Designing a minibinder against the regulator YhcF

A tryptophan sits on a helix of YhcF, a GntR-family DNA-binding transcriptional regulator from Micrococcaceae. Here a 65-residue helical minibinder is modelled against the surface around it.

Target sequence: MKSPIPSWLSTSSLQEYAGPPVVQITSAVVDAINRADAASGDRLPPVRKLAEHLGVAVNTVAKAYKRLEDWELVEGRGRGGTVVSTDAFRLRDDVRRMAASLVRAANRAGIRVEELHSMVDAAHERQRDVASSTANGLESNTRSPKMRE

Starting binder: MSKKELKKLLEEKAKEISKILDKIERYYHKKAVETGSDEDLDAFLAMKIVNFDVKAQLQEIIDDV

Predicted complex (target, then binder):
Amino acid sequence: MKSPIPSWLSTSSLQEYAGPPVVQITSAVVDAINRADAASGDRLPPVRKLAEHLGVAVNTVAKAYKRLEDWELVEGRGRGGTVVSTDAFRLRDDVRRMAASLVRAANRAGIRVEELHSMVDAAHERQRDVASSTANGLESNTRSPKMRE
Amino acid sequence: MSKKELKKLLEEKAKEISKILDKIERYYHKKAVETGSDEDLDAFLAMKIVNFDVKAQLQEIIDDV
């Protein structure tokens, strides 16, 4: 049977967090987002599949996913399941801050905006061809207004 | 103060702040485990997010020096 359970939601990974499964699951997802092991749009395992994998009640996993959704870290997509939010505080803020830094560097170097756009396009094409991870979750802060709710 | 000296001072203070944030998160973690209540779980999750958010902001400030 093919399982879409990411390693950071495995039984062994969750056992490293103290407390009941709801606390373990919510902690693991937040940490995965922070480390960029879970990216915007990534799908979390279906509630029943994760509950079966962990040997816990379905309602326990559902409660954890509900808490993550309340904090806008994940979103319900109906038949599409639960996905990491596009507004997850870390990923969007990191990209915004990196873009501002890039613009400042370009201005100091005398690089025109049209050339900057070409550099970004070229970098995007190079990244699309690379097989390895682009994770870089330790460098930037995410401040999302949606987390206040 | 030079940029190098400022950066080192900020790194030292960020380390001190990080230790405090970790202690606060551990307090709420223990409370959530002890009570099992939805309210305490929400407080713990909030502090976990704040801990990461503050540390990331501090690192960005240091990197911009």

All structures and binding changes are computed by a model, and none is measured. Each round makes substitutions in the running best, which is replaced only when a variant improves on it. Residues belong to the binder unless marked as the target's.

Round 1. On helix 2, Ile49 grazes target Val30, Trp71 and Leu73, and Phe52 rests on target Asn34. Is p.Ile49Asp/p.Phe52Met expected to enhance or reduce affinity?

Prediction: Reduce it. No reliable pose emerges, but a charge beside those nonpolar side chains is plausibly costly.

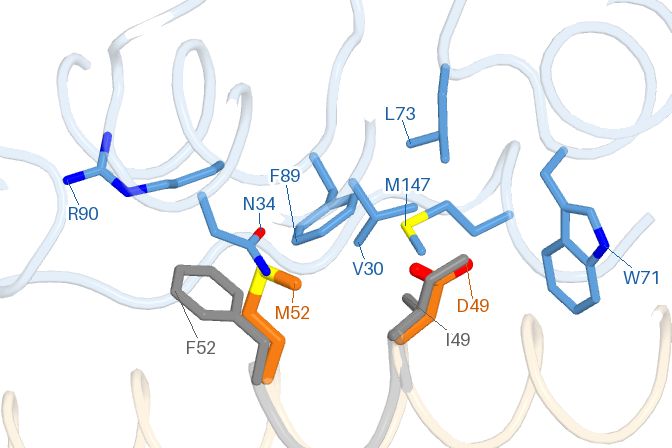
Overlay of p.Ile49Asp/p.Phe52Met on the earlier pose near target Val30, Asn34 and Trp71, with old side chains gray, new ones orange and target residues blue. Each close-up shows one of several predicted models, with close polar atoms joined by dashes; only those that persist from model to model count as bonds in the text.

Round 2. His29 hydrogen-bonds to the backbone of target Ala18, Phe44 lies against target Val23, and Leu45 skims target Val30, Arg67 and Trp71. What does p.His29Tyr/p.Phe44Leu/p.Leu45Ile do to affinity?

Prediction: Raises it greatly, making this the running best. Tyr29, on helix 1, keeps the hydrogen bond and adds target Tyr17 and Val23. Ile45 nestles among target Thr26, Val30, Arg67 and Trp71, while Leu44 makes only light contact. Fuller packing probably helps, though no single substitution can be credited.

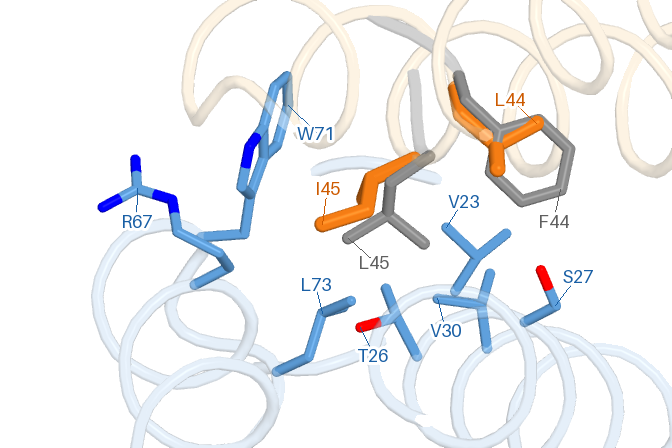
Substitutions p.Phe44Leu/p.Leu45Ile near target Val23, Val30 and Trp71, with the old binder overlaid on the new pose.

Round 3. Ile49 now meets target Trp71, Phe52 meets target Asn34, and Asp53 brushes target Asp93 and Arg96. How does p.Ile49Phe/p.Phe52Tyr/p.Asp53Tyr fare against the running best?

Prediction: About equally, so it is not kept. Phe49 trades target Trp71 for Val30, Asn34 and Leu73, while Tyr52 and Tyr53 hydrogen-bond to target Asn34 and Arg92, respectively. Extra contacts need not bring a net gain.

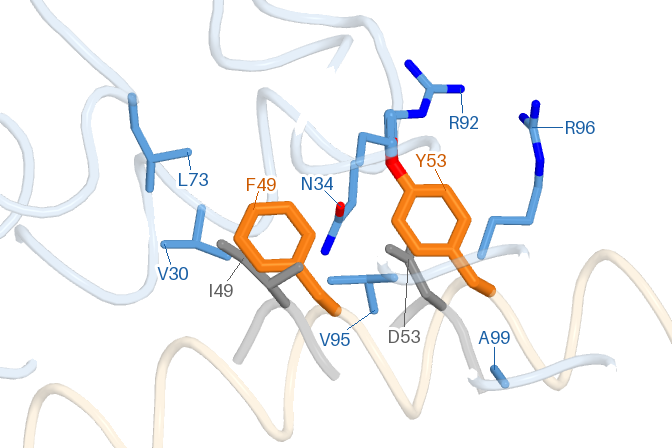
Substitutions p.Ile49Phe/p.Asp53Tyr near target Val30, Leu73 and Arg92.

Round 4. Ile45 sits among target Thr26, Val30, Arg67 and Trp71; Val50 has no steady partner. True or false: p.Ile45Met/p.Val50Ala weakens predicted binding?

Prediction: True. Met45 keeps the same neighbours, Ala50 grazes target Met147, and the pose moves. The contacts offer no clear explanation.

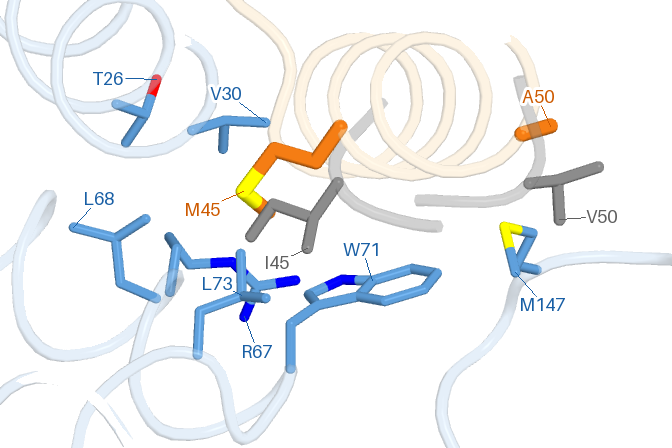
Substitutions p.Ile45Met/p.Val50Ala near target Val30, Trp71 and Met147.

Round 5. Asp42 forms a salt bridge with target Arg67 and a hydrogen bond to target Trp71. Ile49 also touches that tryptophan, and Phe52 touches target Asn34. Is p.Asp42Glu/p.Ile49Leu/p.Phe52Ile expected to enhance or reduce affinity?

Prediction: Reduce it greatly, with no dependable pose. Glutamate's extra length may misplace the charge, but the three effects cannot be separated.

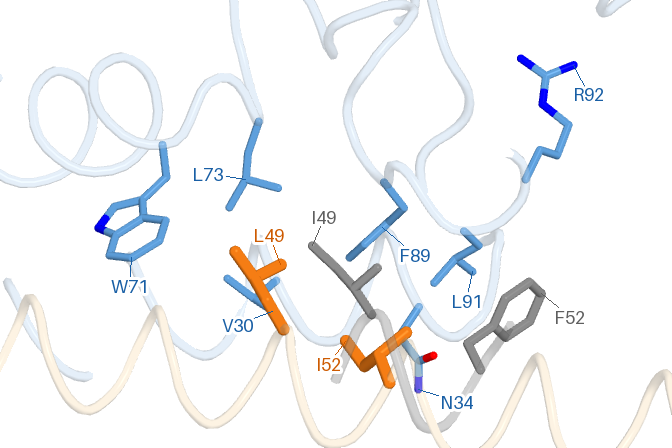
Substitutions p.Ile49Leu/p.Phe52Ile near target Asn34, Trp71 and Leu73.

Round 6. Tyr29 lies against target Tyr17, Ala18 and Val23; Tyr27 and Glu60 lack steady partners. What does p.Tyr27Phe/p.Tyr29Arg/p.Glu60Asp do to affinity?

Prediction: Lowers it. Arg29 only skims target Ala18 and Val23, suggesting that the ring's packing and the hydrogen bond are missed.

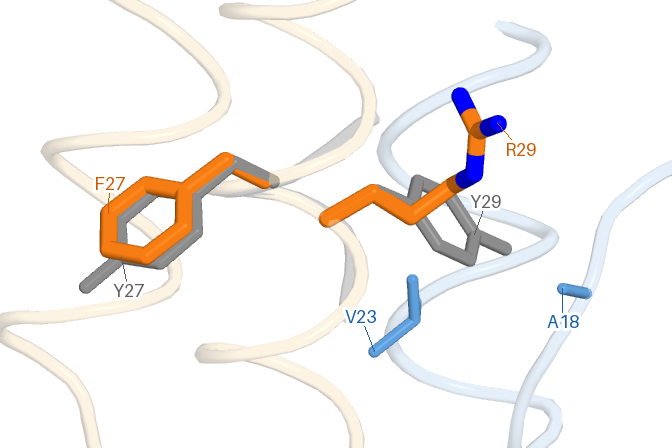
Overlay of p.Tyr27Phe/p.Tyr29Arg with target Ala18 and Val23.

Round 7. Glu16 makes no lasting contact, and Leu44 brushes target Val23 and Ser27. How does p.Glu16Arg/p.Leu44Phe fare?

Prediction: Far worse, and the binder cannot be placed reliably. The restored ring may crowd the interface, or the charge reversal may be responsible.

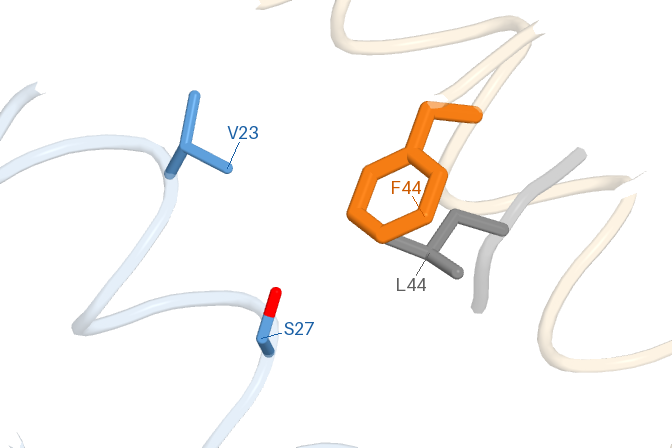
Substitution p.Leu44Phe near target Val23 and Ser27.

Round 8. Tyr29 engages the target loop at Tyr17 and Ala18, while Asp53 grazes target Asp93 and Arg96. True or false: p.Tyr29Lys/p.Asp53Glu weakens predicted binding?

Prediction: True, by a wide margin. The pose changes and Lys29 finds no steady partner. New salt bridges from Glu53 to target Arg92 and Arg96 apparently cannot compensate.

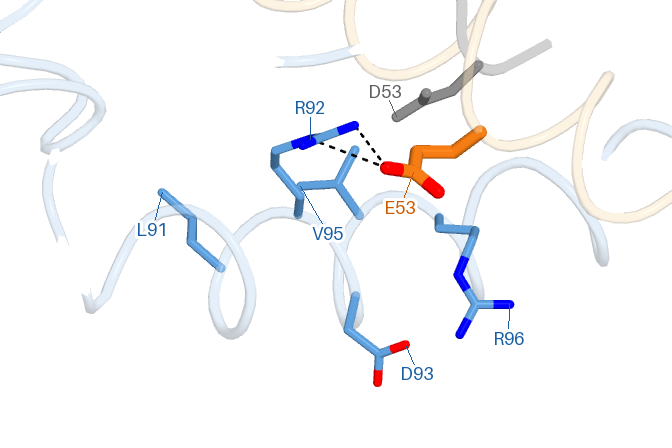
Substitution p.Asp53Glu near target Arg92 and Arg96.

Round 9. Lys48 lies across target Ser27 and Val30, pairs with target Asp31 and makes a backbone hydrogen bond with target Asn34. Glu16 has no steady partner. Is p.Glu16Asp/p.Lys48Arg expected to enhance or reduce affinity?

Prediction: Reduce it greatly. Arg48 keeps the packing and salt bridge but loses the hydrogen bond as the binder shifts. Arginine's broader tip may fit poorly, or aspartate may weaken helix 1.

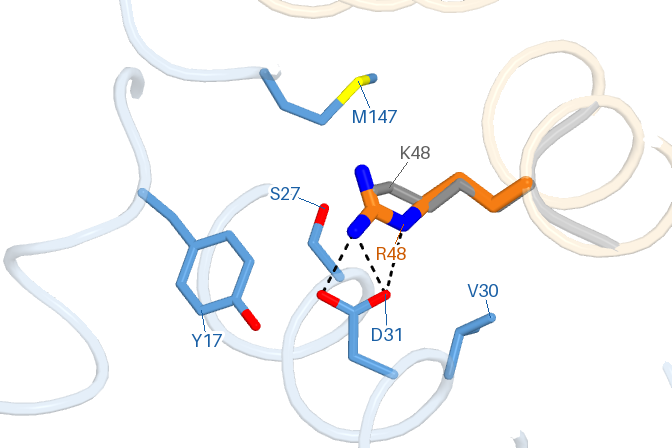
Overlay of p.Lys48Arg near target Ser27, Val30 and Asp31.

Round 10. Leu44 lightly touches target Val23 and Ser27; Gln57 makes no lasting contact. What does p.Leu44Trp/p.Gln57Asn do to affinity?

Prediction: Lowers it sharply, leaving no trustworthy pose. Together with round 7, this suggests that position 44 accommodates large rings poorly.

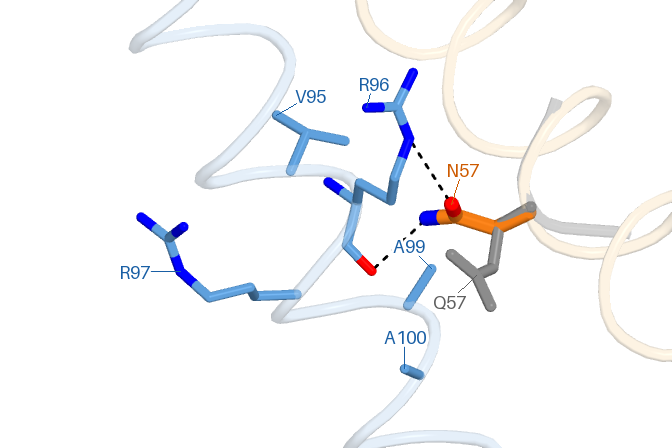
Substitution p.Gln57Asn near target Arg96 and Arg97.

Round 11. Val33 rests on target Gly19, Ile45 sits by target Val30 and Trp71, and Ile24 lacks a steady partner. How does p.Ile24Asn/p.Val33Trp/p.Ile45Phe fare?

Prediction: Far worse, with the pose uncertain. The rings may be too bulky, or polar Asn24 may unsettle the binder's fold.

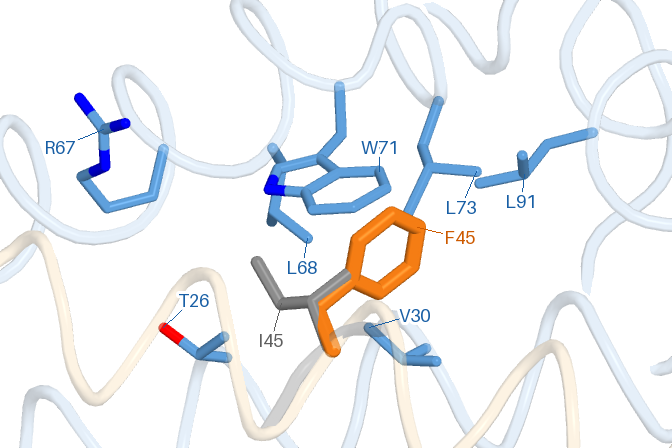
Overlay of p.Ile45Phe on the earlier pose near target Thr26, Val30 and Trp71.

Round 12. On helix 1, Ser18 makes no lasting contact and Val33 meets target Gly19. True or false: p.Ser18Gly/p.Val33Ala weakens predicted binding?

Prediction: False; binding improves, and this becomes the running best. Ala33 just brushes target Gly19, Pro20 and Val23. A smaller side chain may sit more easily against this loop, although Gly18 could contribute.

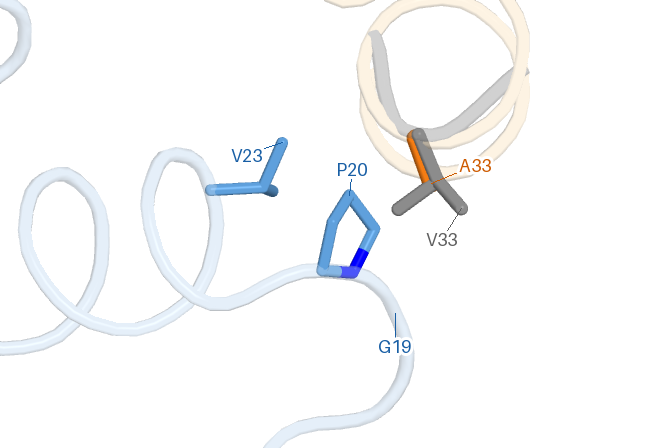
Overlay of p.Val33Ala near target Gly19, Pro20 and Val23.

Round 13. Tyr29 holds the target loop at Ala18, Ile45 contacts target Thr26, Val30, Arg67 and Trp71, and Ile20 has no steady partner. Is p.Ile20Val/p.Tyr29Asn/p.Ile45Leu expected to enhance or reduce affinity?

Prediction: Reduce it greatly. In an altered pose, Val20 reaches target His117, but Asn29 merely grazes target Ala18 and Leu45 retains only target Thr26 and Trp71. Ile49, Glu60 and Asp64 also lose contacts. Thinner packing is the likely cost.

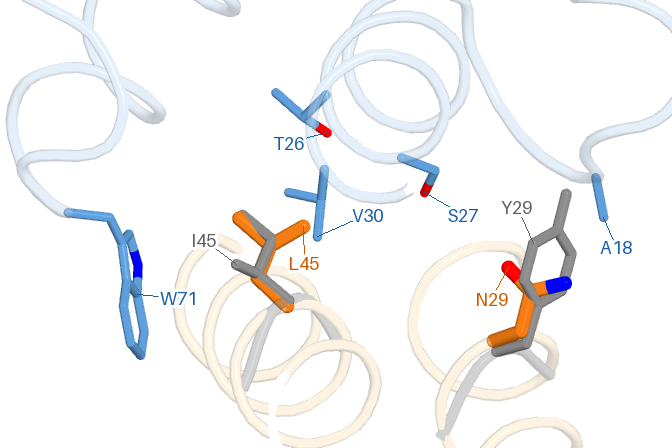
Overlay of p.Tyr29Asn/p.Ile45Leu near target Ala18, Thr26 and Trp71.

Round 14. Ile49 leans on target Trp71, while Glu16 makes no lasting contact. What does p.Glu16Val/p.Ile49Leu do to affinity?

Prediction: Raises it, giving a new running best. Leu49 reaches target Leu73 as well as Trp71, Val16 stays unengaged, and Glu60 loses contact with target Arg97. Leucine's branching may suit this nonpolar patch, which would point to its companions as the trouble in round 5.

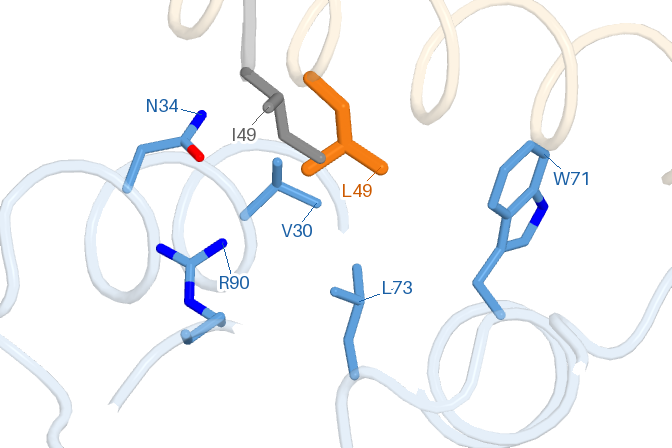
Substitution p.Ile49Leu near target Trp71 and Leu73.

Round 15. Asp38 touches target Arg67, Lys48 pairs with target Asp31, and Phe52 rests on target Asn34. How does p.Asp38Thr/p.Lys48Met/p.Phe52Tyr fare?

Prediction: Worse. The binder shifts, with Thr38 still on target Arg67 and Tyr52 hydrogen-bonding to the backbone of target Asn34. Uncharged Met48 keeps its packing but loses the salt bridge, a plausible cause.

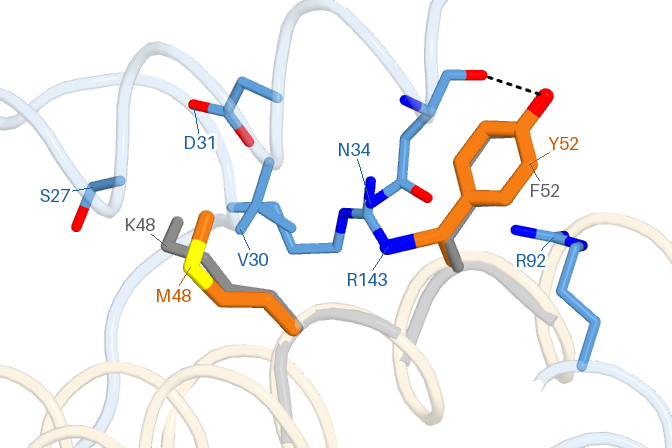
Overlay of p.Lys48Met/p.Phe52Tyr near target Val30, Asp31 and Asn34.

Round 16. Neither Ala56 nor Asp64 steadily touches the target. True or false: p.Ala56Gln/p.Asp64Trp weakens predicted binding?

Prediction: False; binding is about the same, and the running best stays. The pose moves, but neither new side chain finds a lasting partner.

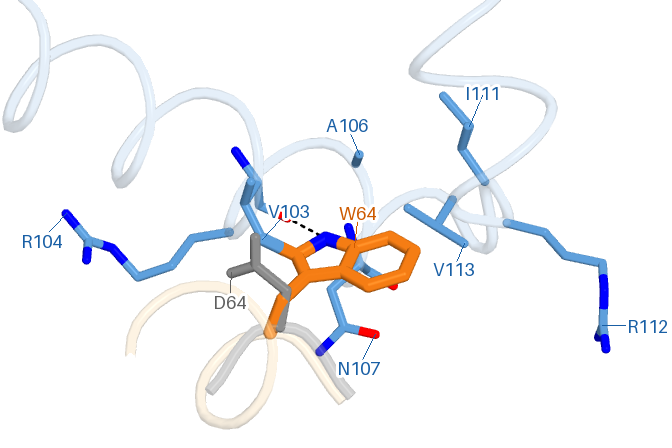
Overlay of p.Asp64Trp near target Arg104 and Asn107.

Round 17. Ile45 meets target Thr26, Val30, Arg67 and Trp71, Ala46 also touches that tryptophan, and Asp64 is unengaged. Is p.Ile45Leu/p.Ala46Leu/p.Asp64Glu expected to enhance or reduce affinity?

Prediction: Reduce it greatly. Leu45 and Leu46 contact only target Trp71. The binder resettles with some new contacts, but Tyr29 leaves target Val23 and Leu49 leaves the tryptophan. Altered shape and added bulk probably disturb the fit.

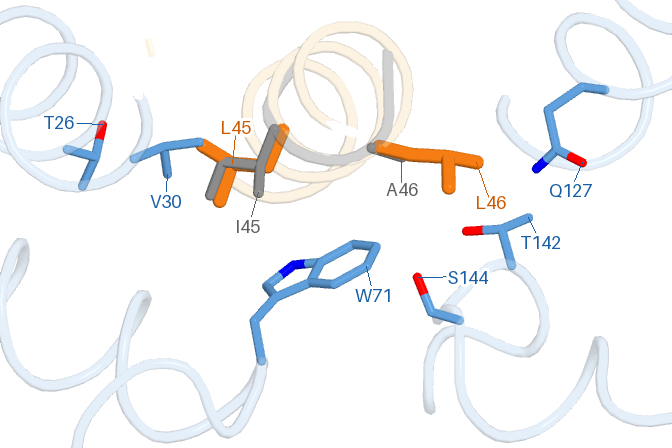
Overlay of p.Ile45Leu/p.Ala46Leu near target Thr26, Val30 and Trp71.

The overall best comes from round 14 and is predicted to bind far better than the start, with a confidently modelled interface. It carries p.Glu16Val/p.Ser18Gly/p.His29Tyr/p.Val33Ala/p.Phe44Leu/p.Leu45Ile/p.Ile49Leu.

Final binder: MSKKELKKLLEEKAKVIGKILDKIERYYYKKAAETGSDEDLDALIAMKLVNFDVKAQLQEIIDDV

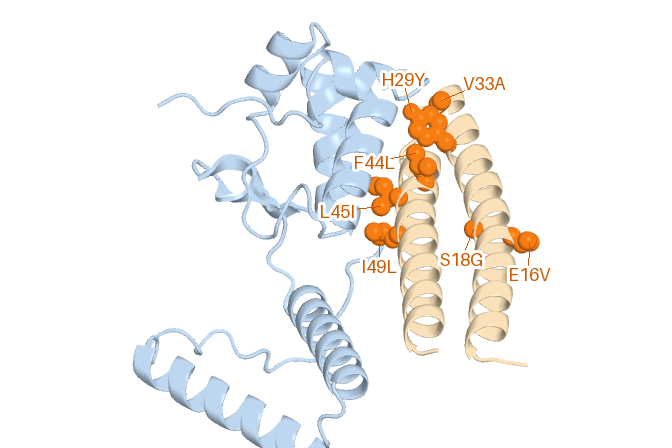
The final complex, with the target pale blue, the binder pale orange and side chains that differ from the start as orange spheres.

Because substitutions came in groups, preferences at single positions are inferences. The predictions favor a close nonpolar fit around target Trp71, supplied by Ile45, Ala46 and Leu49. Along the target loop from Tyr17 to Pro20, they favor tyrosine at 29, for packing and hydrogen bonding, and a small residue at 33. The favored designs also retain Asp42 paired with target Arg67, Lys48 paired with target Asp31, Leu41 against target Val23 and Phe52 against target Asn34.

The predictions argue against large rings at 44, replacing Ile45, a negative charge at 49, and arginine, lysine or asparagine at 29. They favor preserving this central fit over adding polar contacts at its edge.